Nanobody recognition of a bacterial CinA C-terminal domain

A surface that mixes charged and hydrophobic groups poses a double problem: a partner must cover the nonpolar patches while repaying each polar group for the water it loses. The site considered here, on a bacterial CinA C-terminal domain-containing protein, combined such a surface, made of helices, with a largely basic tail.

Target sequence: MEKKLLETIKKVHVFFKQNGYTLSVAESCTGGLISHLITALPGASIFFEAGVVSYSADAKSSLLEVSRDCINRYGVVSPETAREMAEKIRRLTDTDFSLSTTGNLGPDVLEGKERGLIFIAVRMRRKTAVRELRLKGPRGKIKEEASLLALQFLLEIADKQETDQRKFR

Starting nanobody (VHH) sequence: QVQLVESGGGLVQPGGSLRLSCAASGRFEEIFNINWVRQPPGKGLEWVSGIYLYVNWKTYADSVEGRFTIIRDNDKKMVYLQMTSLKTEDTAVYYCARTDGRRRYFLYEGQGTQVTVSS

In silico complex, binder last:
């Protein structure tokens, strides 16, 4: 796990620095671990604008401006909430990309949803990509795996977007 | 200043293999990434594969994933594209290219190397 995490963070730093992109993060279930990992290597300030942990439903509304209708209708563990978290943090920080996480680490059921159900979203200027994760294991392992998979999803989406936009000269 | 020159194209049968070479001249350590792009007959250029050299991060177009492998050799200042299970739709002129910082271009300067996959 730690070796994969470090490799992934190095890719994030190289990608964002070399392409001149900026990043913000809105975390819930990952509790700041994604922001911690990003800032563990020197030079994060070149591309990383902000990380916000909005752990409660009220904080998602008050800190990120996630709509209360979205939370009321879909809950905090939903693709709709993950999408809004990513869209709102990107708007608030004016970054090229943003990443969000929300989900249930367990051990208990939350909103009728099983432990290990997590949604991650990546927002870019015109679109948002959302992915569902179904993770197993102790709470701490789910948190770490969700953080790794969220960062890998960010790289997948951002590299594809960059490659698709690039012209030939 | 860095120039990239590709070579190694040829005629192969479907299902065959071929390895393309991209030779870098100049300051290899200043190259952020190297990419393979191709132009099929009568079509525009399309991206095939790339490698971020500093982190050895390899990426592939969906159409070639599992069949093509991009390989670096820093000592020889070379990047290769190992192609296997070749299909007729892989027929194209192949170029190696780099990106130019924040200008958002694949920069290619070689004449390309022709790969023809036919019976």
């Amino acid at each position: 796990m730690e070796k994969k995490l470090l490799e992934t963070i190095k890719k994030v730093h190289v990608f964002f620095k070399q392409n001149g992109y900026t990043l913000s993060v809105a975390e819930s279930c990952t509790g700041g671990l994604i922001s911690h990992l990003i800032t563990a290597l020197p030079g994060a300030s070149i591309f990383f604008e902000a990380g916000v942990v909005s752990y409660s439903a009220d904080a998602k509304s008050s800190l990120l401006e996630v709509s209360r209708d979205c939370i009321n209708r879909y809950g905090v563990v939903s693709p709709e909430t993950a999408r809004e978290m990513a869209e709102k943090i990107r708007r608030l920080t004016d970054t090229d990309f943003s990443l969000s996480t929300t989900g249930n680490l367990g051990p208990d059921v939350l909103e009728g949803k099983e432990r290990g159900l997590i949604f991650i979203a990546v927002r870019m200027r015109r679109k948002t990509a959302v992915r569902e994760l179904r993770l197993k294991g102790p709470r701490g392992k789910i948190k770490e795996e969700a953080s790794l998979l969220a960062l890998q999803f960010l790289l997948e989406i951002a590299d594809k977007q960059e490659t698709d936009q690039r012209k030939f000269r | 200043q860095v120039q990239l020159v590709e070579s190694g194209g040829g005629l192969v049968q479907p299902g065959g293999s071929l390895r393309l070479s991209c030779a870098a001249s100049g300051r290899f350590e200043e190259i952020f990434n190297i990419n393979w792009v191709r132009q099929p007959p009568g079509k525009g250029l399309e991206w095939v594969s790339g490698i971020y050299l500093y982190v050895n991060w390899k990426t592939y177009a969906d159409s070639v994933e599992g069949r093509f492998t991009i390989i670096r050799d820093n000592d020889k200042k070379m990047v290769y594209l190992q192609m296997t299970s070749l299909k007729t739709e892989d027929t194209a002129v192949y170029y190696c290219a780099r990106t130019d910082g924040r200008r958002r271009y694949f920069l290619y300067e070689g004449q390309g190397t022709q790969v023809t996959v036919s019976s």

Binding was never measured, and all structures and outcomes here were computed predictions. Each mutant was built on and compared with the reference, the best design up to that point. Numbering is sequential along each chain and follows no antibody scheme.

The first mutant combined F32->Y and F106->L. Binder F32 had rested against target Q18, while F106 had lain against R166 and F168 of the target's tail and formed main-chain hydrogen bonds with K167 and R169. Following these substitutions, the target was predicted to be bound less well than by the reference. No reliable pose emerged, and the two effects could not be separated.

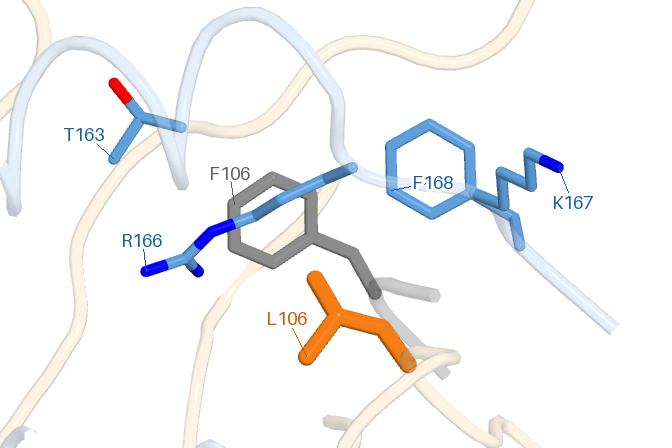
F106->L near target T163, R166, K167 and F168, with the old side chain gray, the new one orange and target residues blue. In every panel, a dashed line is a polar contact in that particular model; only those that persist from model to model count as bonds in the text.

The second mutant carried F106->L alone, changing the same ring beside target R166 and F168. With leucine swapped in, the nanobody ended up a far weaker predicted binder. It could not be placed with confidence, which suggested that hydrophobicity alone did not replace a flat aromatic face against arginine and phenylalanine. Why the loss had been smaller alongside F32->Y was unclear.

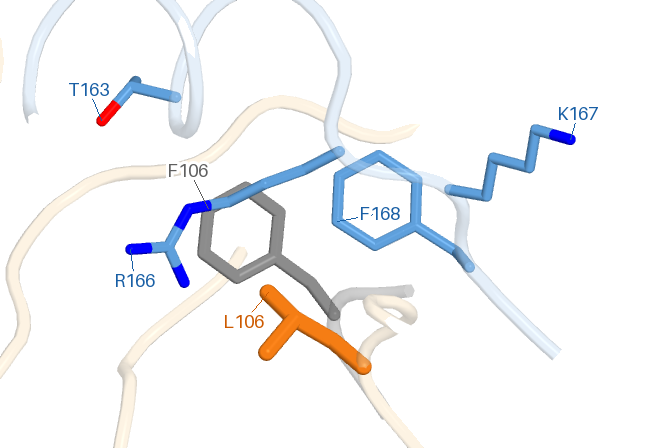
F106->L beside target T163, R166, K167 and F168.

R104->K was then paired with F106->L. Binder R104 had formed a salt bridge with target E162, touched Y21 and hydrogen-bonded to the backbones of N19 and K167. What the pair did was reduce predicted binding sharply. The pose was again uncertain, and since F106->L alone had caused a large loss, little could be inferred about lysine.

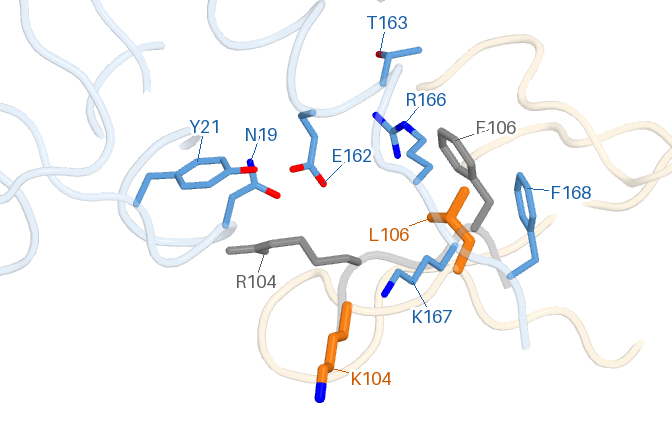
F106->L and R104->K among target N19, Y21, E162, R166 and F168.

Another mutant joined F32->Y, beside target Q18, with Y105->E, where the tyrosine had leaned on target K167 and R169. The computed effect on binding was negative. Both new residues kept those contacts, and E105 added a salt bridge to target R169, so the contacts did not explain the loss. An extra ion pair was evidently no guarantee of improvement.

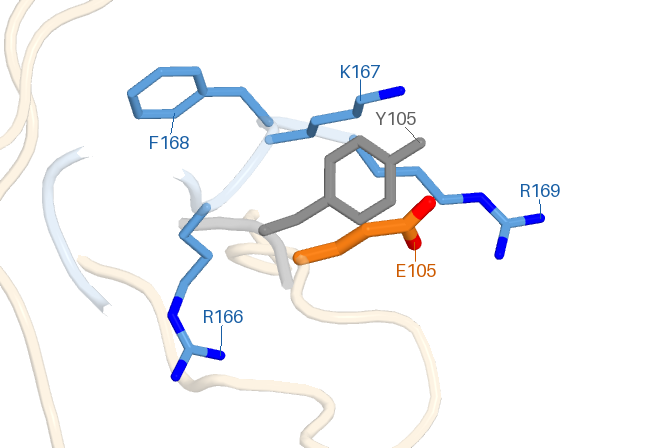
Y105->E beside target R166, K167, F168 and R169.

The substitution F32->P replaced the ring next to target Q18 with proline. With it, the modelled complex seemed more tightly bound, and this mutant became the reference. P32 still touched Q18, so no new contact accounted for the gain. Proline restricts backbone rotation and may have held the binder's loop in a suitable shape.

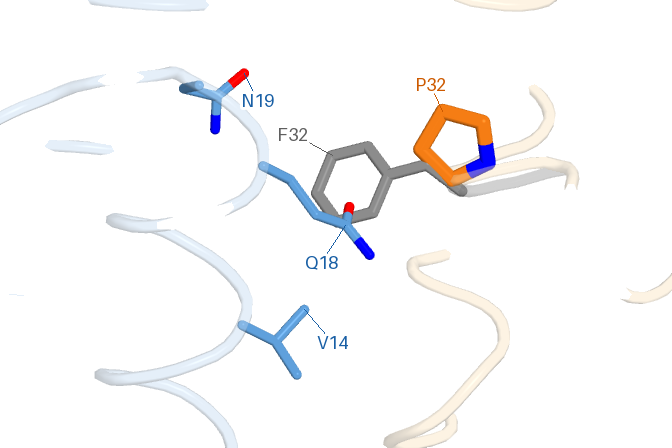
F32->P near target V14, Q18 and N19.

Y54->E and G101->P were introduced together. Binder Y54 had made no consistent contact, and G101 had only grazed target Q18 and R166. Following the pair, the target was predicted to be bound better, and both were carried forward. E54 now lay against target V14 and P101 against N19, while binder Y52 and Y105 gained hydrogen bonds to target N19 and R169, respectively. Added packing or a stiffer loop could have helped, but neither substitution was tested alone.

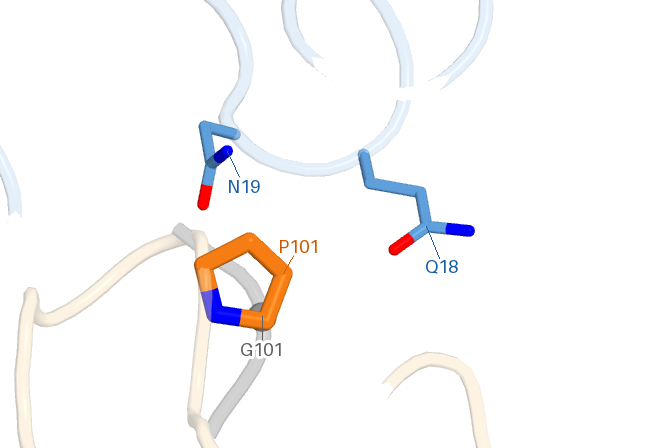
G101->P beside target Q18 and N19.

F106->I and L107->E altered neighbors that had rested on the target's tail, the first on R166 and F168, the second on R169. With these swapped in, the nanobody ended up a weaker binder in the prediction. I106 retained the packing and main-chain bonds, but E107 scarcely reached R169. Elsewhere, binder Y52 lost its hydrogen bond to target D159, T99 its contact with target R166, and R104 its salt bridge to target E162. A changed fit at the tail may thus have disturbed the wider interface.

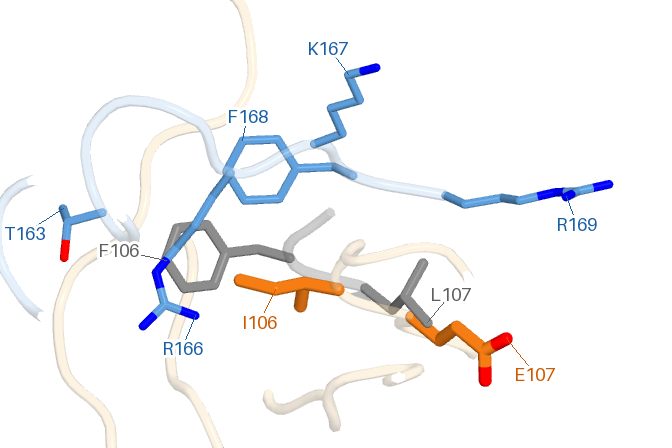
F106->I and L107->E along target T163 and R166 to R169.

W57->Y was combined with F106->K. Binder W57 had covered a helical patch of target K11, F15, L155 and D159, while F106 had held the tail. The pair greatly reduced predicted binding and left no dependable pose. Lysine would have put a positive charge beside a basic segment, and tyrosine offered less surface than tryptophan. The earlier sensitivity of position 106 made it a plausible cause, though W57->Y could have contributed.

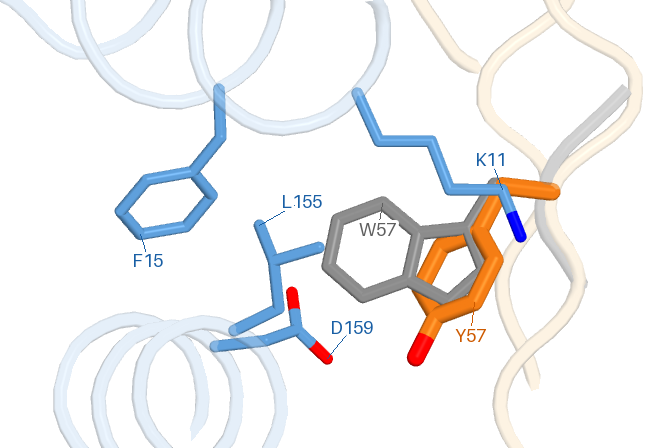
W57->Y, laid onto the earlier design's pose, with target K11, F15, L155 and D159.

Y52->K and V55->W both faced the helices. Binder Y52 had touched target F15 and hydrogen-bonded to N19 and D159, and V55 had nestled against target K10, K11 and V14. The effect on computed binding was strongly negative. No trustworthy arrangement was found, so loss of the ring at 52 and crowding at 55 both remained possible explanations.

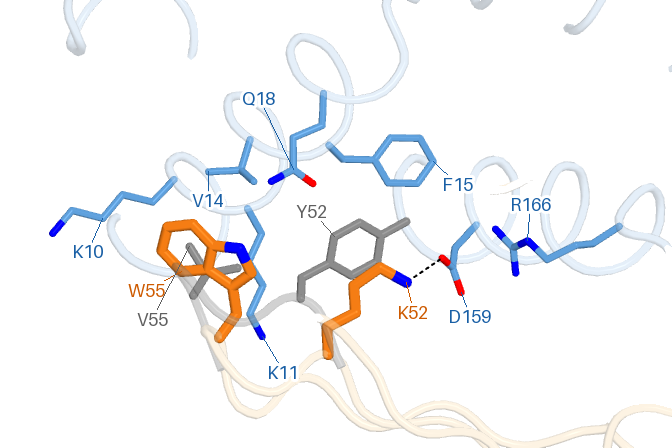
Y52->K and V55->W near target K10, K11, V14, F15 and D159.

N33->Q was examined with Y105->E. Binder N33 had only brushed target Q18 and R166, whereas Y105 had contacted target K167 and R169, hydrogen-bonding to the latter. With this pair, the predicted complex seemed more tightly bound, and the mutant became the reference. Q33 formed a hydrogen bond to target R166, while E105 made only glancing contact with the tail. Binder Y52 gave up its bond to target N19 and settled against D159. Glutamine's extra methylene plausibly supplied useful reach, especially as Y105->E had appeared in a poorer mutant before, but the differing backgrounds prevented firm attribution.

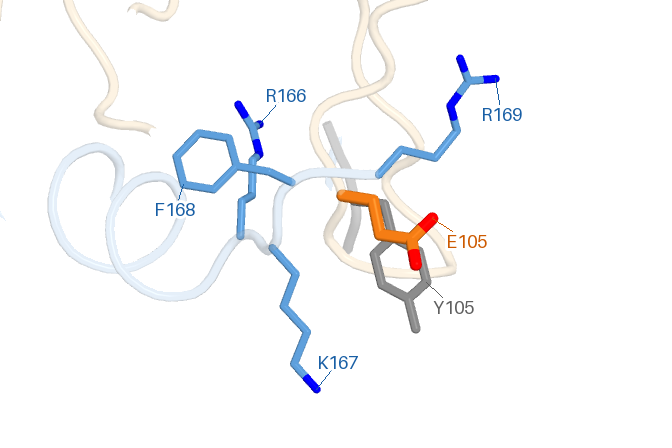
Y105->E with target R166, K167, F168 and R169.

Y52->F removed just the hydroxyl from a residue that had lain against target F15 and D159 and hydrogen-bonded to the latter. Following this substitution, the target was expected to be bound less well. F52 kept the contact with F15 but lost both interactions with D159, and binder R103 came near the like charge of target R169. The hydroxyl's bond to the carboxylate therefore appeared to matter.

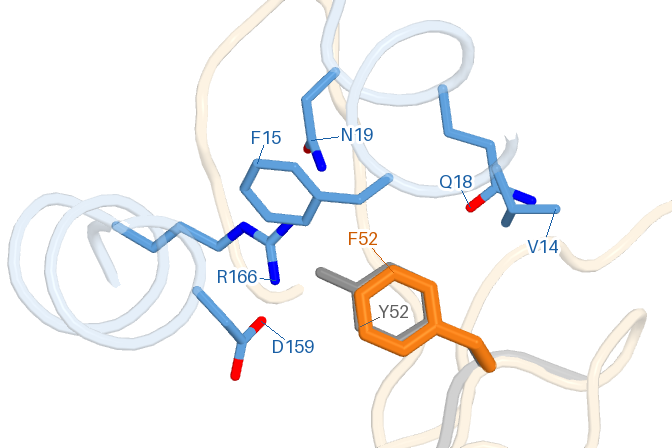
Y52->F near target F15, N19 and D159.

N35->V and Y52->D changed a residue at the fringe of target R166 and the same tyrosine beside target F15 and D159. With both swapped in, the nanobody ended up a much weaker predicted binder, with no well-defined pose. Aspartate probably sacrificed the aromatic packing and repelled target D159, although the valine's part was unknown.

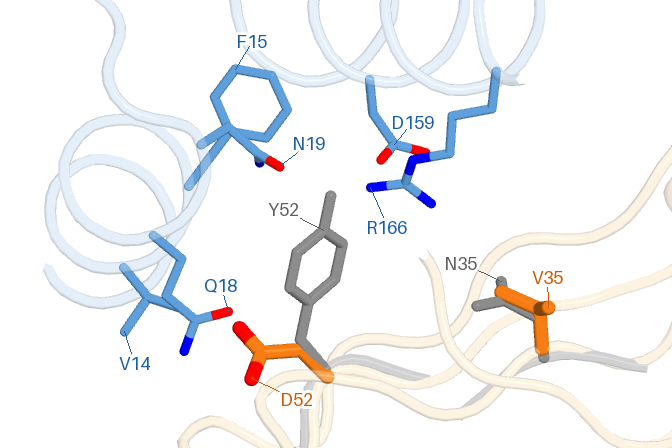
Y52->D and N35->V, laid onto the earlier design's pose, near target F15, D159 and R166.

R104->W was paired with Y108->L. Binder R104 had linked target N19, Y21, E162 and K167, and Y108 had rested on target F168 and R169. What these substitutions did was lower predicted binding. W104 kept the main-chain bond to K167 and hydrogen-bonded to Y21, but lacked the salt bridge and the bond to N19. L108 made only a main-chain bond to R169. Lost charge pairing, lost aromatic packing or both were likely responsible.

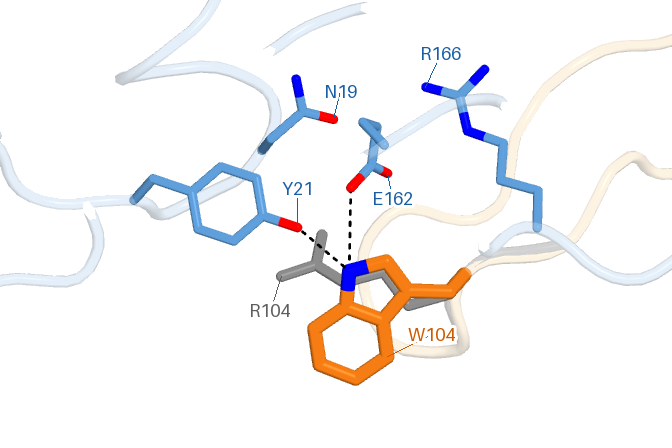
R104->W among target N19, Y21, E162 and R166.

R104->L and Y108->T likewise replaced the partner of target E162 and the ring on target F168 and R169. The modelled effect on binding was negative. L104 lay against target Q165 and R166 and retained only the K167 bond of its former contacts, while T108 hydrogen-bonded to the backbone of target R169. As before, the new interactions apparently fell short of what arginine and tyrosine had provided together.

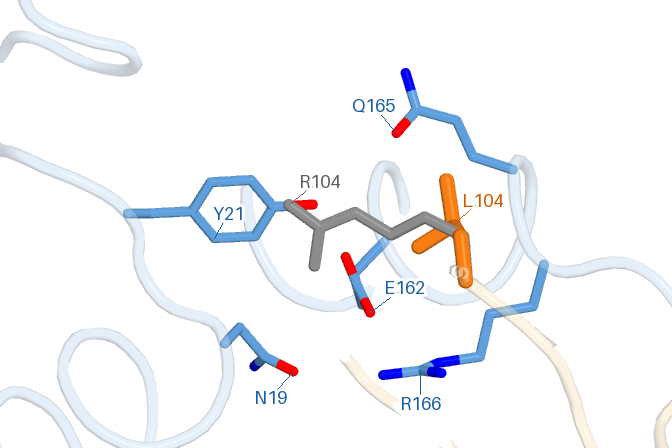
R104->L among target N19, Y21, E162, Q165 and R166.

P101->G was combined with L107->E. By this stage binder P101 had only skimmed target Q18 and N19, while L107 still rested on target R169. With the pair, the computed complex seemed about as tightly bound, and the reference was retained. Both new residues made marginal contact, and binder Y52 exchanged its packing on target D159 for a hydrogen bond to N19. Unless opposing effects cancelled, both positions were tolerant, which pointed tentatively to Y54->E in the earlier gain and F106->I in the earlier loss.

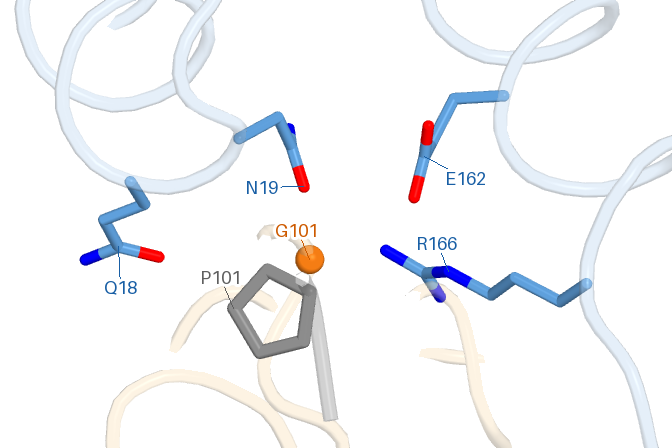
P101->G near target Q18, N19, E162 and R166.

The best design of the series carried F32->P, N33->Q, Y54->E, G101->P and Y105->E. It was predicted to bind far better than the starting nanobody, and its interface was modelled with confidence.

Its sequence: QVQLVESGGGLVQPGGSLRLSCAASGRFEEIPQINWVRQPPGKGLEWVSGIYLEVNWKTYADSVEGRFTIIRDNDKKMVYLQMTSLKTEDTAVYYCARTDPRRREFLYEGQGTQVTVSS

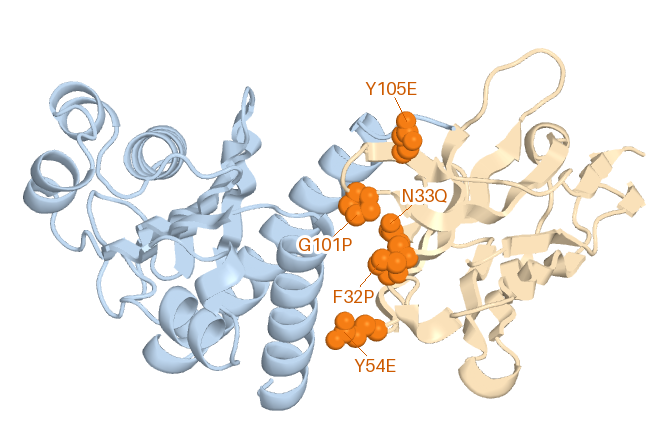
The whole final complex, with the target pale blue, the binder pale orange and side chains that differ from the start as orange spheres.

The predictions favored a binder that held the tail and the helices together. Along the tail, this meant main-chain hydrogen bonds and an aromatic F106, with binder V37, L45 and Y108 also gathered around target F168. On the helices, it meant tyrosine at 52, offering a ring to target F15 and a hydroxyl to D159. Proline was preferred at 32. On the less direct evidence of paired substitutions, the predictions also favored arginine at 104 for target E162, glutamine at 33 for target R166, glutamate at 54 beside target V14, and a compact V55 and broad W57 on the helical surface. Binder positions 101 and 107 seemed more forgiving, and glutamate at 105 accompanied both a gain and a loss. The changes to avoid, by these predictions, were aliphatic or charged residues at 106, a charge or a missing hydroxyl at 52, and the joint replacement of R104 and Y108.